A glutamate with a glycine on one side and a proline on the other sits on an exposed strand of GrpE, a molecular chaperone from Crocosphaera watsonii. This short stretch presents bare backbone, a negative charge and a nonpolar ring side by side, and it was part of the site for a nanobody of 122 residues. All structures and outcomes below were computed, and none was tested experimentally.

The target, possibly a single domain of GrpE: MRPIFELLKQWGLEMKGTVGEVIPYNPQFHQLLEGGGHAEVGEPVIIRYVGYDHDHKLLYRPKVSPVKKDEETTTTTN

The starting nanobody: QVQLQESGGGLVQAGGSLRLSCAAAGRTDSIYSMGWFRQAPGKEREFVGTMNLRKGRRYYADSVKGRFIISRDNAKNTVYLQMNSLKPEDTAVYYCAAYVYNYRTGNFETYWGQGTQVTVSS

Predicted structure:
Amino acid sequence: MRPIFELLKQWGLEMKGTVGEVIPYNPQFHQLLEGGGHAEVGEPVIIRYVGYDHDHKLLYRPKVSPVKKDEETTTTTN
Amino acid sequence: QVQLQESGGGLVQAGGSLRLSCAAAGRTDSIYSMGWFRQAPGKEREFVGTMNLRKGRRYYADSVKGRFIISRDNAKNTVYLQMNSLKPEDTAVYYCAAYVYNYRTGNFETYWGQGTQVTVSS
């Protein structure tokens, strides 16, 4: 396990992001998960899957989902 | 370009309350949002909540929703974290964070404070 990981790093392959980390959304660097909702640029998102770089070039963006807003905005209840 | 200073941490009994403050200095007009993260020993840094400074919209981790409230002062250079109904699992170093959009790179930069310790005893 460890030796294979070292060989991948020597070939310039690196994981991007940490699962569970919350970061400001930027669609240039993050991919929203299908069915996970919407986020505007700068809104907090949670990394659900790591991305990958090869030789400092992004191969796959981390996949992210939005943090839910704190609001009861559209509910009309009497 | 942005400096953050947390204050208000301390020791409190379970069920108690604390209010953390984060004062921002420097290029504060460039801050998009401010928020709070926490890190317990041996664990990864955990999101607590953020506030969009222009629209006032707030976001919280599920673990603190309904107990913690982010607010700001009229000068918009200080944000607060009101922590109520504190539990031993809330024990951590609490970090203030600021998200600044860099128009030249098209990316966000995150600025961190040095942290303030919160200890909740059972």

Numbering runs sequentially along each chain, rather than by an antibody scheme. The strand described above is the target's Gly42, Glu43 and Pro44. Each mutation was made in the nanobody and compared with the working design, the best one up to that point.

## Arg57 to tryptophan

In CDR2, Arg57 lay against the target's Lys69, putting like charges close together. Replacing it through R57W was predicted to stabilize the complex, and this became the working design. Tryptophan kept the contact with Lys69, probably benefiting because a neutral ring can rest on a lysine without repelling it.

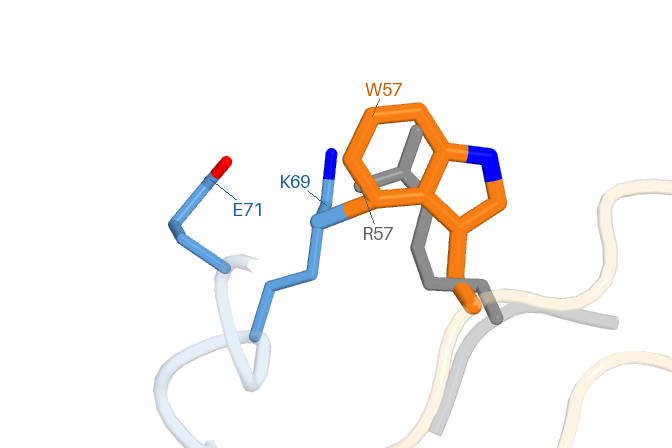
R57W near the target's Lys69 and Glu71, with the old side chain in gray, the new one in orange and target residues in blue. These views use one predicted model apiece and draw its polar contacts as dashes; the discussion ignores those that don't recur across predictions.

## Thr50 to tryptophan

T50W enlarged a small CDR2 residue that touched the target's Pro44. The result was a predicted gain, and the mutation was kept. Trp50 stayed against Pro44 and added a hydrogen bond to the backbone of Gly42, suggesting a good match for an indole's flat face and NH group.

The pose also shifted. The nanobody's Ser33, Asn52 and Tyr99 formed hydrogen bonds to the target's Gly42, Glu43 and Asn26, respectively, while its Tyr32 lost its hold on Val41 and Gly42.

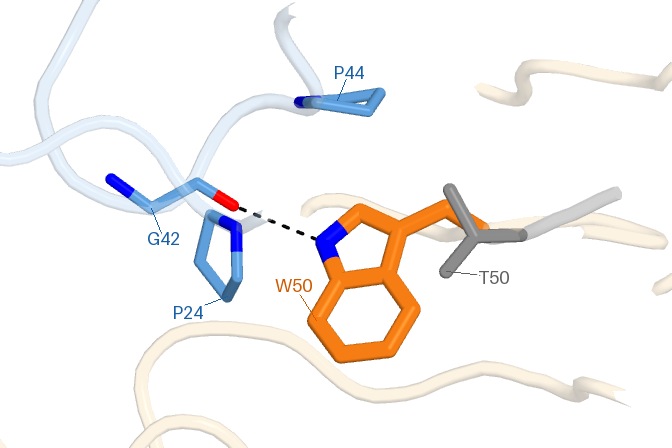
T50W with the target's Pro24, Gly42 and Pro44.

## Asn52 to isoleucine

N52I removed the CDR2 amide that now hydrogen-bonded to the target's Glu43. It was predicted to boost binding and was carried forward. Ile52 rested against the same glutamate. An exposed hydrogen bond competes with water, so covering the glutamate's nonpolar stem may have been worth more.

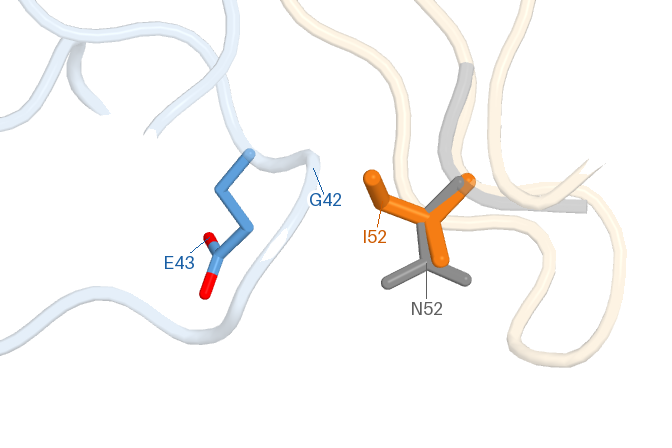
N52I beside the target's Gly42 and Glu43.

## Trp57 to arginine

By now Trp57 touched the target's Glu40 and Glu43 as well as Lys69. W57R, which restored the original residue, was predicted to destabilize the complex, so tryptophan stayed. The arginine formed a salt bridge with Glu43, but it lost Glu40 and again brought a positive charge close to Lys69. A broad, neutral ring seems better suited to these mixed charges.

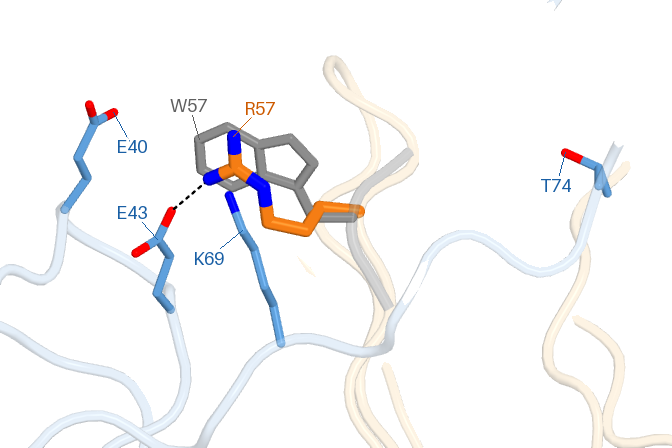
W57R among the target's Glu40, Glu43, Lys69 and Thr74.

## Tyr99 to phenylalanine

Y99F took the hydroxyl off a CDR3 tyrosine that lay on the target's Pro24 and Gly42 and hydrogen-bonded to Asn26. Predicted binding was essentially unchanged, and the working design kept tyrosine. Phe99 preserved the ring contacts, while the nanobody's Phe108 picked up Asn26. The hydroxyl appeared dispensable.

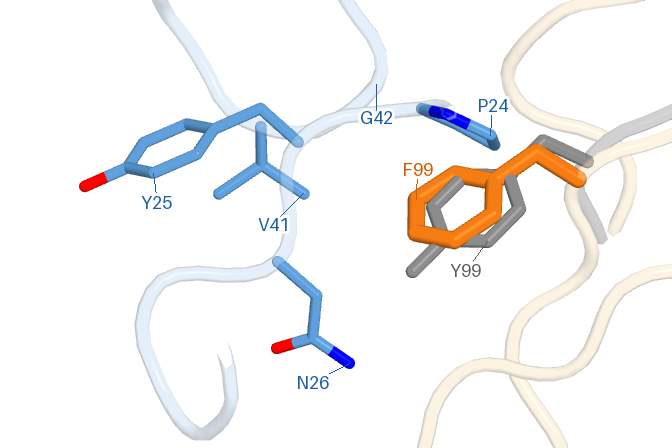
Y99F with the target's Pro24, Asn26 and Gly42.

## Phe108 to asparagine

Further along CDR3, Phe108 rested on the target's Val41. F108N brought a predicted loss and was dropped. Asn108 touched Asn26 and Phe29 instead, and these contacts apparently did not make up for separating a ring from its nonpolar partner.

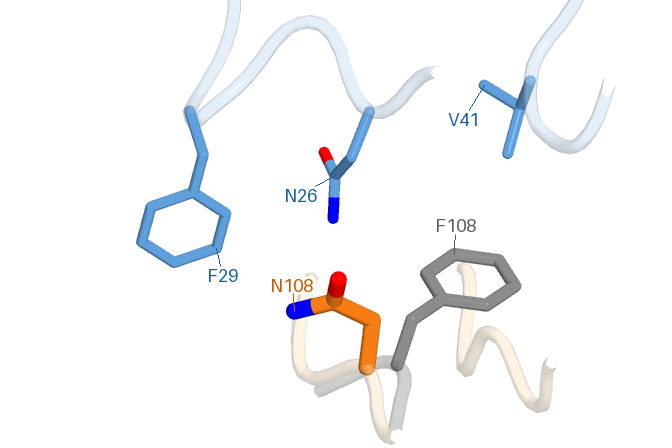
F108N near the target's Asn26, Phe29 and Val41.

## Phe108 to isoleucine

F108I exchanged the same ring on the target's Val41 for a branched hydrocarbon. This was predicted to diminish binding sharply, and Phe108 remained. Ile108 touched Asn26 rather than Val41, and the hydrogen bonds from the nanobody's Ser33 and Tyr99 disappeared. Since both replacements lost Val41, the ring's reach and shape probably mattered more than hydrophobicity alone.

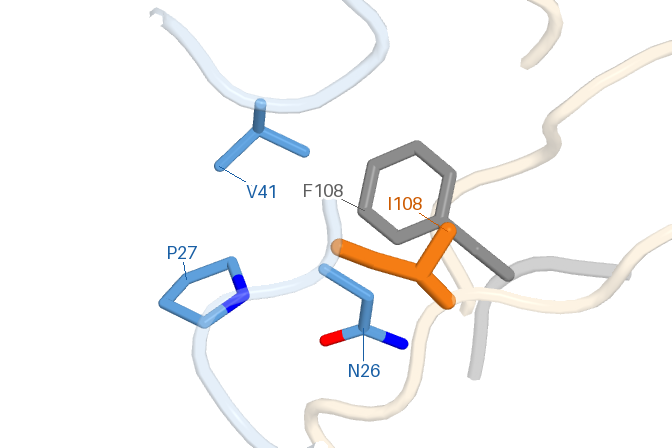
F108I near the target's Asn26, Pro27 and Val41.

## Trp50 to threonine

W50T reverted the residue that covered the target's Pro44 and bonded to the Gly42 backbone. A large predicted loss followed, leaving tryptophan in place. The nanobody adopted a different pose, with Thr50 against Val22, which suggests that the indole helped fix the orientation of the whole binder.

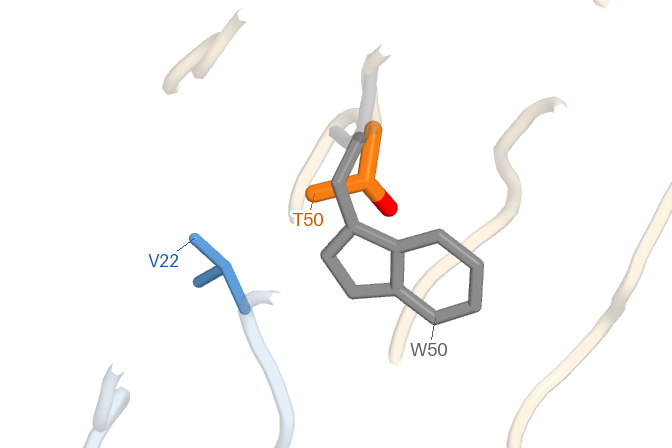
W50T and the target's Val22, with the old binder laid onto the new pose.

## Tyr99 to glycine

Y99G removed the entire side chain that met the target's Pro24, Gly42 and Asn26. The complex was predicted to be destabilized, and the mutation was set aside. Gly99 made no lasting contact. The nanobody's Gly106 and Asn107 bonded to Asn26, but its Ser33 and Trp50 lost their bonds to Gly42, and Ile52 left Glu43. Given that phenylalanine was tolerated, the ring likely supported the neighboring contacts, though glycine may also have loosened the loop.

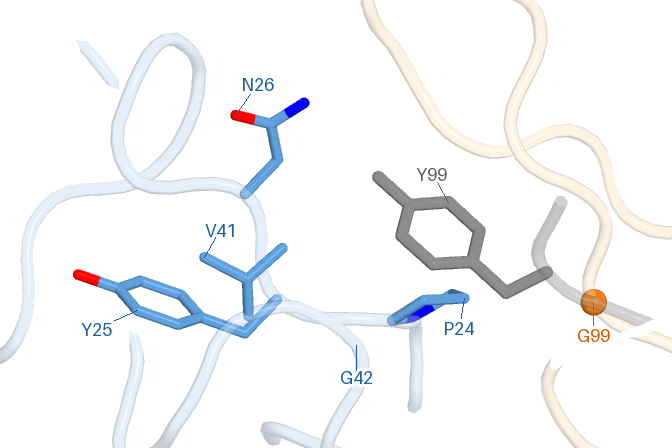
Y99G with the target's Pro24, Asn26 and Gly42.

## Tyr32 to asparagine

In CDR1, Tyr32 only grazed the target's Val41. Y32N was predicted to boost binding and joined the working design. Asn32 merely brushed Val41 and Gly42, so its own contacts do not explain the result.

Elsewhere, the nanobody's framework residue Arg45 gained a salt bridge with the target's Glu21, Phe47 met Pro44 and Ile52 reached Gly42, while Ser33 lost its hydrogen bond. Removing a bulky, little-used ring may have let the surfaces settle together.

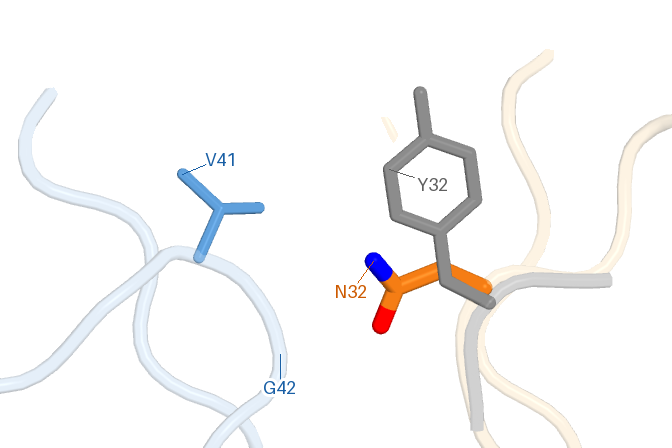
Y32N beside the target's Val41 and Gly42.

## Tyr59 to arginine

Y59R replaced a CDR2 tyrosine that hydrogen-bonded to the target's Glu43 and also lay against Pro44, Val67, Lys68 and Lys69. It was predicted to destabilize the complex severely and was not kept. Arg59 made a salt bridge with Glu43 but sat close to the positive Lys69, a likely source of repulsion. The pose shifted, breaking the Arg45 salt bridge and a backbone hydrogen bond between the nanobody's Arg58 and the target's Asp70.

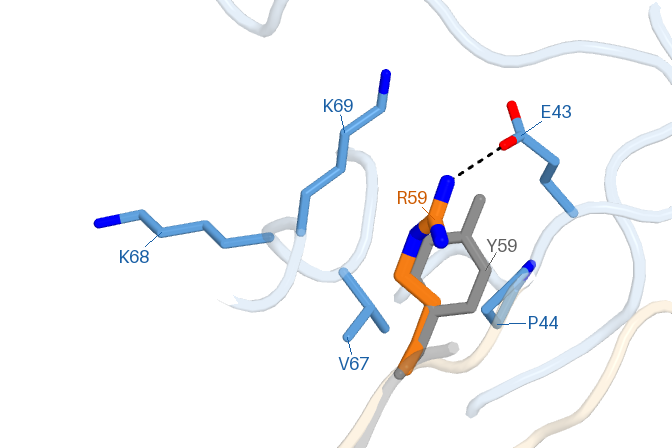
Y59R among the target's Glu43, Pro44, Val67, Lys68 and Lys69.

## Tyr59 to lysine

Y59K put a flexible amine in place of the ring that stretched from the target's Glu43 to Lys69. Here too the predicted loss was large, and tyrosine stayed. No reliable pose emerged, so contacts cannot explain the outcome, although losing the ring and adding charge near the target's lysines could both have contributed.

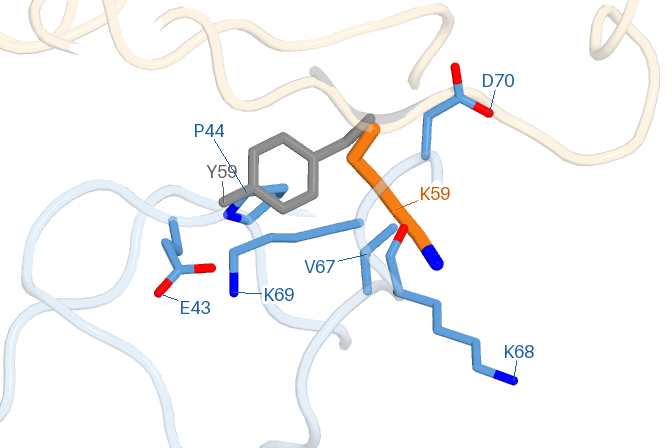
Y59K laid onto the earlier design's pose, with the target's Glu43, Pro44, Val67 and Lys69.

## Trp50 to arginine

Trp50 now touched the target's Pro24 as well as Pro44, and still bonded to Gly42. W50R was predicted to diminish binding greatly and was discarded. In a different pose, Arg50 formed a salt bridge with Glu21, bonded to the backbone of Val22 and touched Ile23. Length and hydrogen bond donors apparently could not substitute for a flat ring against the prolines.

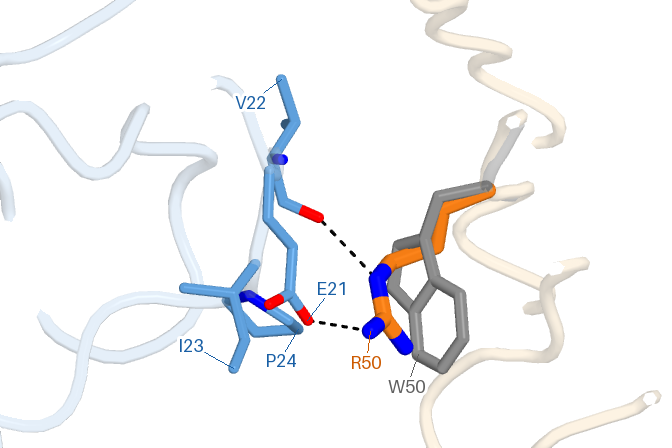
W50R with the target's Glu21, Val22, Ile23 and Pro24, the old binder laid onto the new pose.

## Asn107 to leucine

N107L altered a CDR3 residue in only faint contact with the target's Gln28 and Phe29. It made no appreciable difference to predicted stability, so asparagine was retained. Leu107 settled against Phe29, but the nanobody's Arg45 lost its salt bridge with Glu21, and the effects may have canceled.

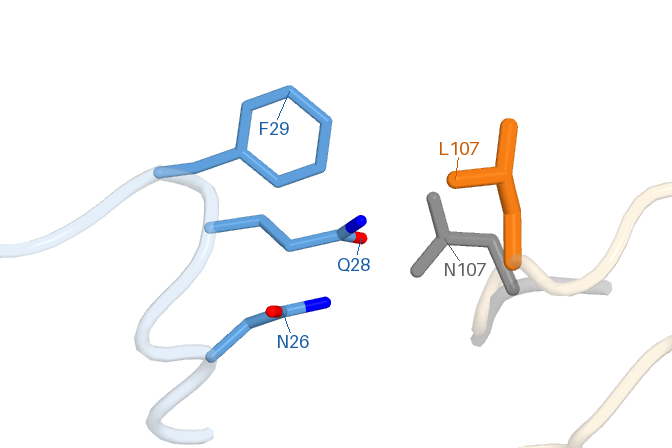
N107L near the target's Asn26, Gln28 and Phe29.

## Tyr59 to valine

With Y59V, a short nonpolar side chain replaced the tyrosine spanning the target's Glu43, Pro44 and Val67 through Lys69. The design suffered a large predicted loss and went no further. Val59 kept Pro44 and Val67 but reached neither the glutamate nor the lysines. As the pose shifted, the nanobody's Trp57 left Lys69 and its Arg58 lost the bond to Asp70. Because valine is neutral, charge alone seems unable to explain this position's sensitivity.

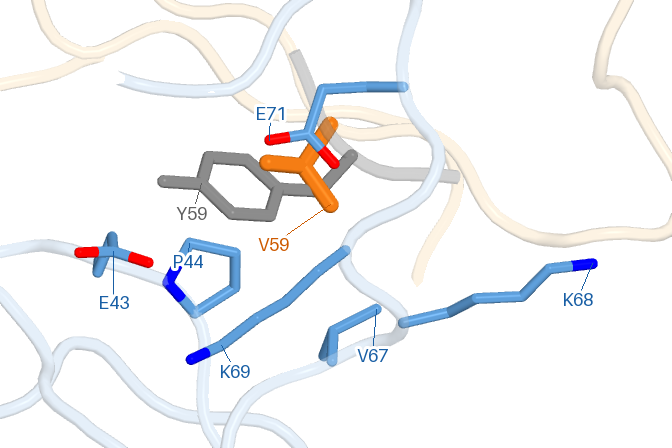
Y59V among the target's Glu43, Pro44, Val67 and Lys69.

## Tyr59 to glycine

Y59G deleted the side chain that bonded to the target's Glu43 and covered Pro44 and the nearby loop. It was predicted to diminish binding, and Tyr59 stayed. Gly59 only skimmed Lys68 and Asp70, and the pose shifted, drawing the nanobody's Trp50 onto Val22 and Ile23. The contacts leave it unclear why glycine cost less than the other replacements, but all lacked tyrosine's combination of ring and hydroxyl.

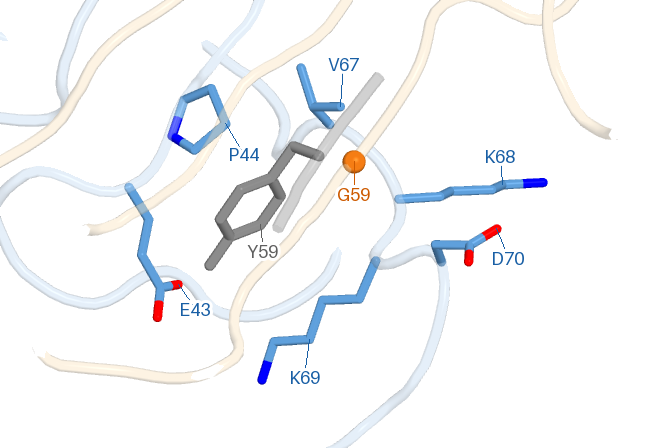
Y59G with the target's Glu43, Pro44, Lys68 and Asp70.

## What the site asks for

The best design overall carried Y32N/T50W/N52I/R57W. It was predicted to bind far better than the starting nanobody, with moderate confidence in the modelled interface.

Its sequence: QVQLQESGGGLVQAGGSLRLSCAAAGRTDSINSMGWFRQAPGKEREFVGWMILRKGWRYYADSVKGRFIISRDNAKNTVYLQMNSLKPEDTAVYYCAAYVYNYRTGNFETYWGQGTQVTVSS

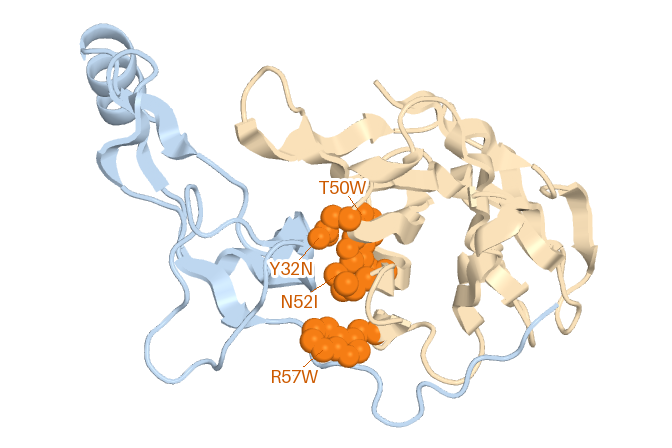
The whole final complex, with the target in pale blue, the nanobody in pale orange and side chains that differ from the start as orange spheres.

The predictions favor aromatic side chains around the target's Gly42, Glu43 and Pro44. Binder position 50 did best with tryptophan, covering Pro24 and Pro44 while bonding to the Gly42 backbone, and position 59 with tyrosine, linking Glu43 to the loop from Val67 to Lys69. Position 99 accepted either tyrosine or phenylalanine over Pro24, whereas position 108 preferred phenylalanine on Val41.

Around these, the predictions favor a neutral ring at 57 against Lys69, isoleucine at 52 along Glu43, and asparagine over tyrosine at 32. Charge pairs were accommodated at the edges, where the binder's Arg45 and Lys55 met Glu21 and Glu40. The changes to avoid are shrinking the central rings or trading them for positive charges, particularly near Lys69: even when an arginine found a salt bridge, the complex was predicted to be less stable than with the ring.